Mutating a nanobody against phosphoribosylaminoimidazole synthetase

The target was a protein from Pseudonocardiaceae annotated as phosphoribosylaminoimidazole synthetase, possibly one domain of it. Its site combined an exposed aromatic patch with an acidic helix and neighboring loops. All structures and binding changes described here came from computation, and none was observed experimentally.

Target sequence: MIVRCIFNTGEQIGLLEHGLHFGDQTRFEVKVGTKYPVYGMSMFNRGLTALIRGETERPNWYPIELFEVVDGGLPAKWRFATRDEGESWTQAIWGYPELVDDPGHADALIEREVEALTVFAAQVGARHEEFRGE

Starting nanobody sequence: QVKLQESGGGLVQPGGSLRLSCASSVPIFDSVMTGWYRQAPGKQRELVAGILWAGIEIYADSVKGRFTISRDDAKNTVFLQMNSLTTEDTAVYYCNALRSKGKKRTNYWGQGTQVTVSS

Structure prediction before any mutation:
Amino acid sequence: MIVRCIFNTGEQIGLLEHGLHFGDQTRFEVKVGTKYPVYGMSMFNRGLTALIRGETERPNWYPIELFEVVDGGLPAKWRFATRDEGESWTQAIWGYPELVDDPGHADALIEREVEALTVFAAQVGARHEEFRGE
Amino acid sequence: QVKLQESGGGLVQPGGSLRLSCASSVPIFDSVMTGWYRQAPGKQRELVAGILWAGIEIYADSVKGRFTISRDDAKNTVFLQMNSLTTEDTAVYYCNALRSKGKKRTNYWGQGTQVTVSS
């Protein structure tokens, strides 16, 4: 899946009735007009987020309202899981195998743990090789 | 070791406002979540508001539009602005930080601050 950034501020996406909220002053580290590969998706607190390597070159989860989908095709090796609604607020997650099947990998990306960032970097590299080699 | 200390609780009339503060002993804004829970007598502790990574704010439905969470990264402090208070907001309010290390989540709690809304 490939998306194009159409907004990058909390003010631009406005007030959401349910799910995710962002203050008007929030700035997202994505560039309007730029295309981004999506490495995973999450239904979090009734809102959709996308795992993207933004302008900081680090993985972050961004609200889907920042983007338009320009290629809806999903990578063949992606997995899908539902999550317990407990204290995680994650209802579903899908993306590369470690993101879905390795408990705590998503949290480790948030905390910037080196092992998790290394796994993510390998997914970025694999996606790039598919574009070049095939 | 994360240590959290709340302040700003007290007694207020319905329709009034309070601002809660939570000071952390260490930087906490690279946490999975930092926020506020509350517990009224005879009820379970519930999330009130949270700030997650990338500035995602979450709110309980009962407080949306009335409460605003914010942070001051330089002071390691998270705030809860509470407006248009009702008697149903009466509770002990707890500061919380949710951290992950080695793929294990740990909640850190403050001692709580009492908020009482009465006419």

Residues are numbered sequentially along each chain, without an antibody numbering scheme. At the start, the nanobody's CDR2 lay across the target's L20, H21, F22, F44, W61, W89 and I110. CDR3 met the target's acidic D102, D107, E111 and E113, with CDR1 alongside. Each round mutated the running best, initially the starting nanobody, and was compared with it.

The first round made R99K in CDR3, and the predicted effect was neutral. Lysine kept arginine's salt bridge to the target's E111, although the nanobody's M33 lost contact with the target's W89. Either positive side chain appeared to serve, and the mutation was not kept.

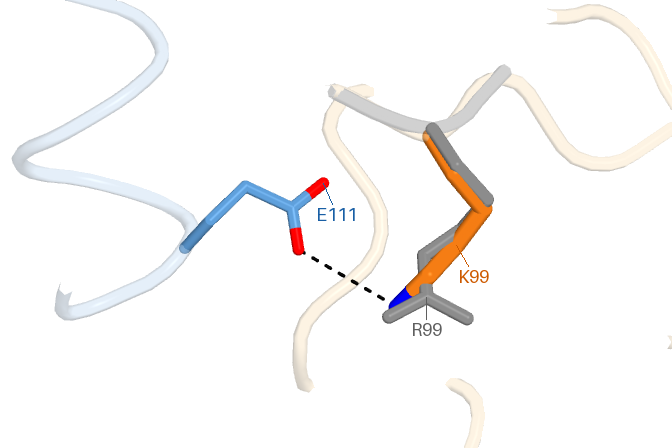
R99K beside the target's E111, with the old side chain in gray, the new one in orange and target residues in blue. These views use one predicted model apiece and draw its polar contacts as dashes; only those that persist from model to model count as bonds in the text.

G102P, also in CDR3, was computed to be unfavorable. Glycine had made a backbone hydrogen bond to the target's E113, and the proline variant could not be placed reliably on the target. Proline has no amide hydrogen and restricts the backbone, either of which might have disrupted this bond.

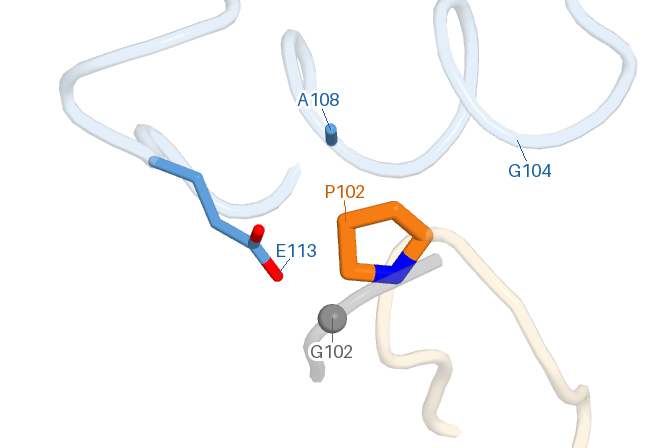
G102P with the target's G104, A108 and E113.

Next came R105S, which was predicted to bind much more weakly. This CDR3 arginine had formed a salt bridge with D107 on the target's helix, and with serine no dependable binding arrangement emerged. A short, neutral side chain presumably lacked the reach and charge to engage the aspartate.

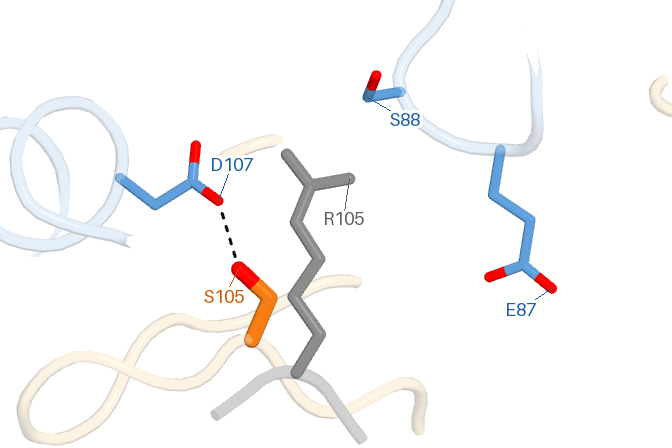
R105S with the target's E87, S88 and D107.

With S100Q, the nanobody ranked far worse. The CDR3 serine had nestled against the target's D107 and E111, its backbone hydrogen-bonding to E111. The mutant's position on the target was uncertain, but a plausible reading is that glutamine was too large for a spot so close to the helix.

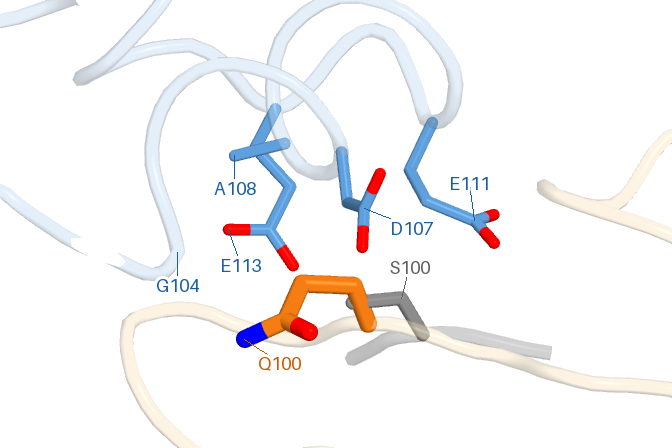
S100Q with the target's G104, D107, A108, E111 and E113.

S100H, at the same position, had a negative predicted effect. Again no trustworthy complex was obtained, so the fate of the contacts with the target's D107 and E111 was unknown. Histidine and glutamine can both hydrogen-bond, which suggested that the difficulty lay in their bulk.

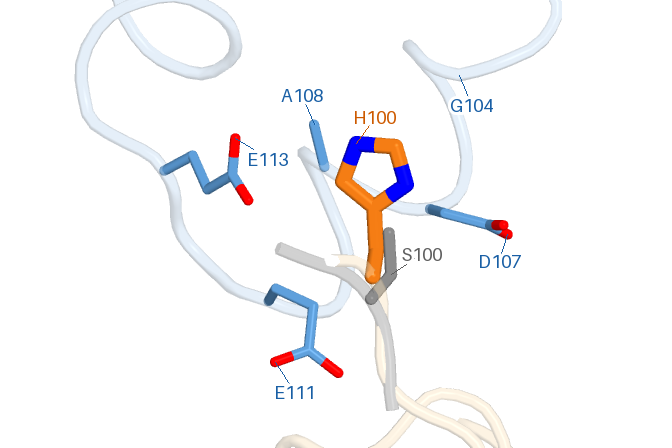
S100H with the target's G104, D107, A108, E111 and E113.

In CDR1, S31N was computed to be strongly unfavorable. Serine had only grazed the target's I110 and E111, yet the asparagine variant had no well-defined placement. Such faint contacts did not explain so large a change, though an effect on the loop's shape was possible.

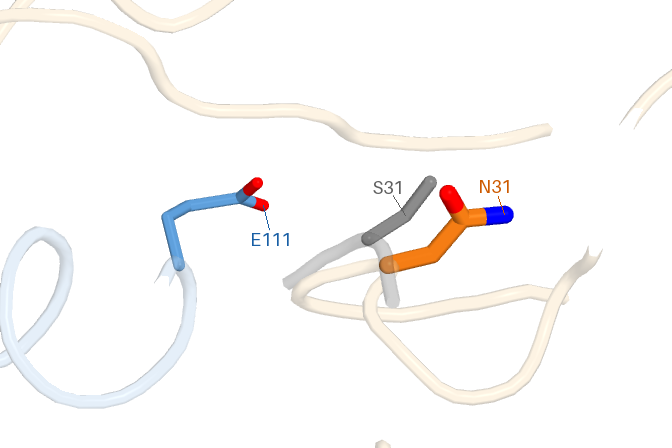
S31N beside the target's E111.

G102S ranked about level with the running best and was not adopted. Serine preserved the backbone hydrogen bond from this CDR3 position to the target's E113. Taken with the proline result, this suggested that a small side chain was acceptable provided the backbone could still make that bond.

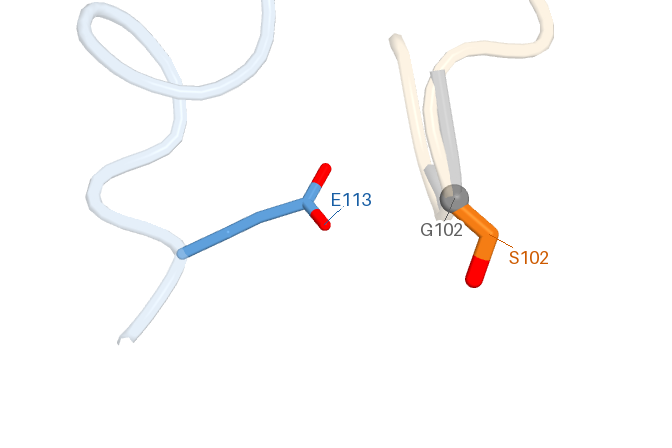
G102S beside the target's E113.

The neighboring mutation K101R was predicted to bind more weakly. Arginine, like lysine, merely brushed the target's E113, but the nanobody's S100 no longer rested against the target's E111. Since the charge was unchanged, the broader side chain may have nudged CDR3 off its seat.

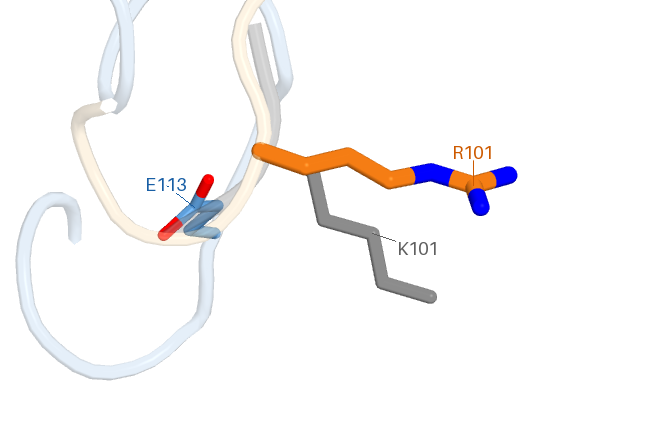
K101R beside the target's E113.

For E57R in CDR2, the predicted effect was strongly negative. Glutamate had lain against the target's H21, and the two residues shared a backbone-to-backbone hydrogen bond. The arginine variant could not be positioned with confidence. Arginine has the same backbone groups, so its length or reversed charge was the likelier problem.

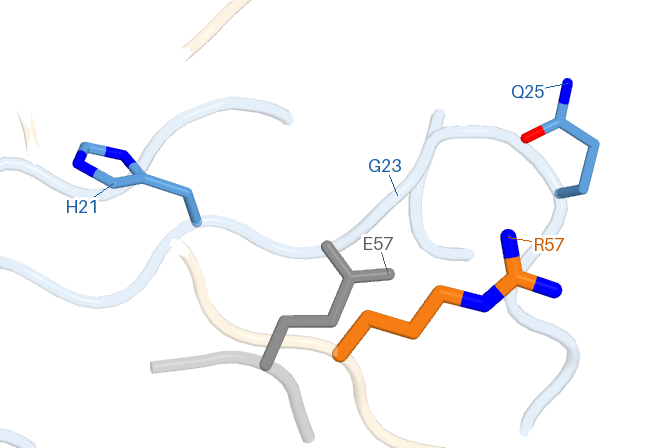
E57R with the target's H21, G23 and Q25.

Back in CDR3, K101E ranked far worse. Lysine's contact with the target's E113 had been marginal, and glutamate left the complex poorly defined. Repulsion from this acidic surface was a reasonable inference, although the arginine result indicated that positive charge was not the only requirement. The starting nanobody remained the running best.

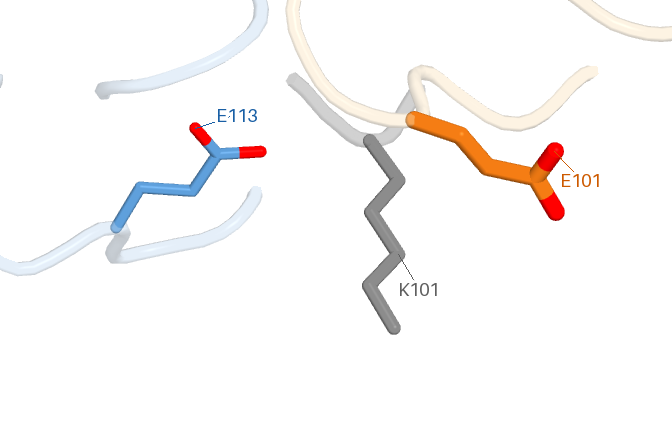
K101E beside the target's E113.

W53F in CDR2 was computed to be favorable and was carried forward. Tryptophan had leaned on the target's W61 and I110; phenylalanine kept both and also reached the target's F44. Elsewhere, the nanobody's L98 came into contact with the target's W89. The smaller ring may have fitted this hydrophobic patch more comfortably, letting nearby residues settle.

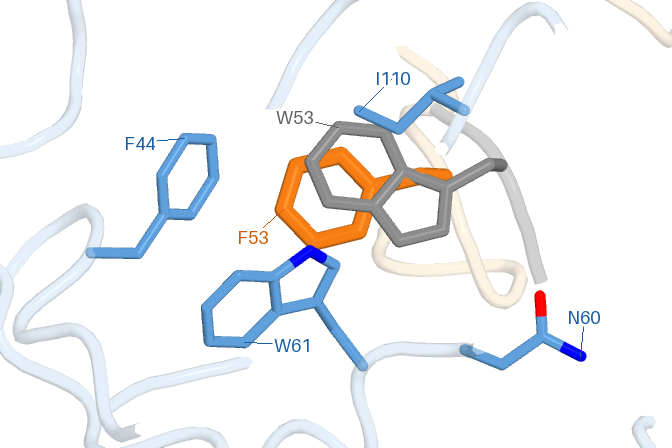
W53F with the target's F44, N60, W61 and I110.

On that background, L98H in CDR3 was predicted to bind far more weakly and was discarded. Leucine had rested on the target's W89, whereas histidine gave no reliable complex. A rigid, polar ring was probably a poor substitute for an aliphatic side chain against the tryptophan.

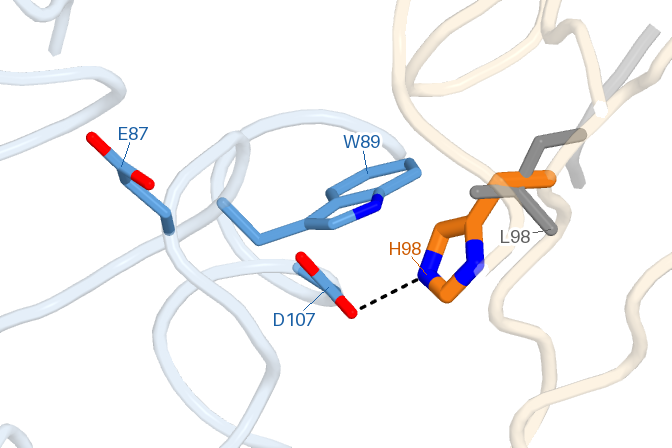
L98H with the target's E87, W89 and D107.

The predicted effect of L52N in CDR2 was positive, making L52N/W53F the running best. Leucine had touched the target's F44 and W89, while asparagine touched only F44. The nanobody's I58 gained a contact with that phenylalanine as its F53 lost one. These shifts did not clearly explain the gain, though the polar residue may have let CDR2 sit differently.

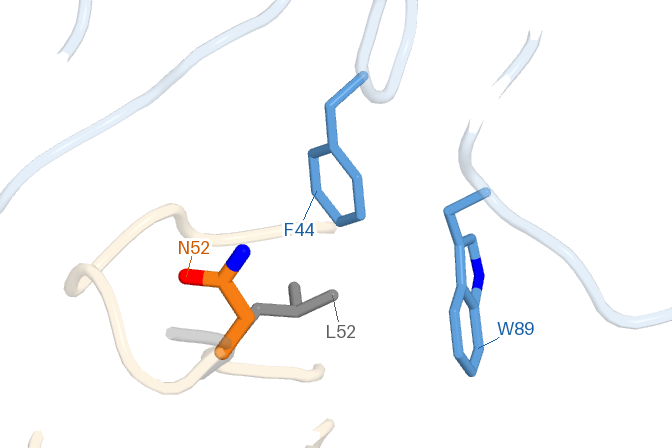
L52N with the target's F44 and W89.

R99K was then tried on this double mutant and left the ranking essentially unchanged. Lysine again maintained the salt bridge with the target's E111, supporting the view that charge mattered more here than the shape of the group carrying it. Arginine stayed.

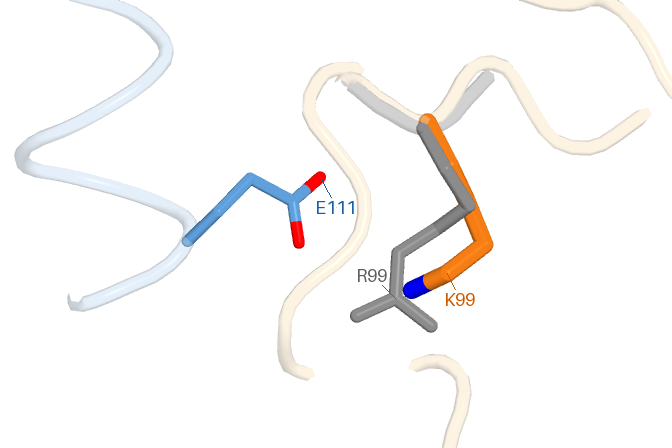
R99K in the L52N/W53F background, beside the target's E111.

With I56A in CDR2, the nanobody was predicted to bind more tightly, and L52N/W53F/I56A became the running best. Isoleucine had contacted the target's L20, F22 and F44, and alanine retained only F22. The nanobody's E57 also lost contact with the target's F22, while its K103 reached the target's A108. A gain despite fewer local contacts hinted that the branched side chain had been crowding the interface.

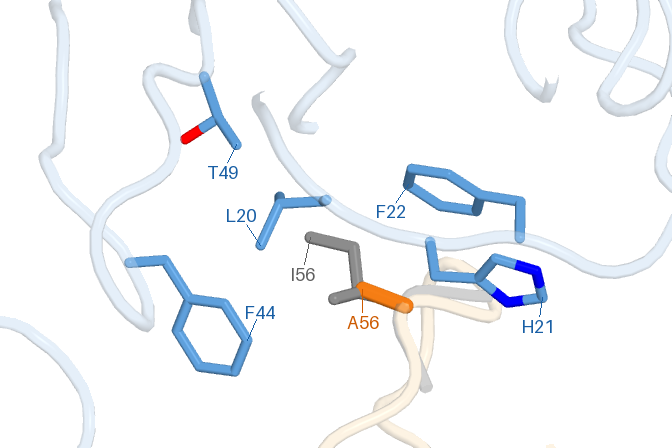
I56A with the target's L20, H21, F22, F44 and T49.

S100T in CDR3 was computed to be highly unfavorable and was dropped. Threonine kept serine's contact with the target's D107 and backbone hydrogen bond to E111, even adding another hydrogen bond to E111, and the nanobody's V32 met the target's I110. However, the nanobody's E57 lost a hydrogen bond to the target's H21, and its L98 and K103 parted from the target's W89 and A108, respectively. Even an extra methyl group seemed enough to shift the nanobody, consistent with the glutamine and histidine results.

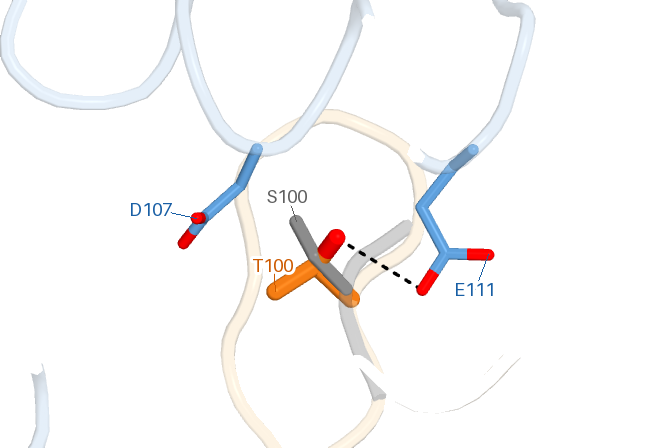
S100T with the target's D107 and E111.

I58V in CDR2 ranked about the same as the running best and was not retained. Valine matched isoleucine's contacts with the target's F44, N45 and W89. The nanobody's A56 gained contact with the target's F44, but its L98 left the target's W89 and its N107 lost a hydrogen bond to the target's E87. Either branched hydrophobic residue appeared adequate.

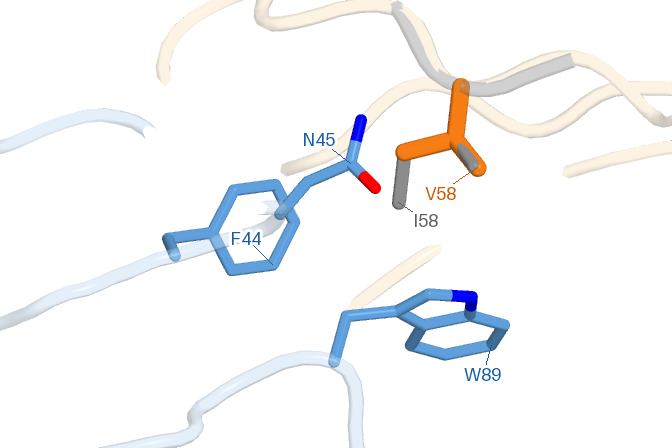
I58V with the target's F44, N45 and W89.

The best design overall was L52N/W53F/I56A. It ranked far better than the starting nanobody, and its interface was predicted with confidence.

Final nanobody sequence: QVKLQESGGGLVQPGGSLRLSCASSVPIFDSVMTGWYRQAPGKQRELVAGINFAGAEIYADSVKGRFTISRDDAKNTVFLQMNSLTTEDTAVYYCNALRSKGKKRTNYWGQGTQVTVSS

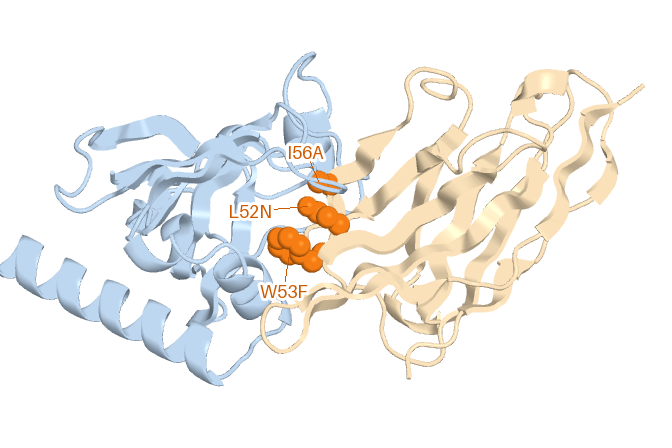
The whole final complex, with the target in pale blue, the nanobody in pale orange and the side chains that differ from the start as orange spheres.

Over the target's aromatic patch, the predictions favored a CDR2 with modestly sized side chains: asparagine at nanobody position 52 against the target's F44, phenylalanine at 53 against W61 and I110, and alanine at 56 against F22. Isoleucine or valine suited position 58, beside the target's F44 and W89, with the nanobody's M33 and L98 also covering W89 in the final model. The nanobody's E57 anchored the loop through hydrogen bonds to the target's H21 and the backbone of G23.

Along the acidic surface, the predictions favored a positively charged CDR3 lying close to the helix. That meant arginine or lysine at nanobody position 99 for the target's E111, and arginine at 105 for D107. The nanobody's K103 paired with the target's D102, though it was never varied. Position 100 preferred serine and position 102 accepted glycine or serine, their backbones bonding to the target's E111 and E113, respectively.

The changes to avoid in the nanobody, by these predictions, were anything larger than serine at 100, proline at 102, histidine at 98, loss of the arginine at 105 and charge reversal at 57 or 101. Even the conservative S31N and K101R were computed to be costly, so a light contact with this target did not make a position free to change.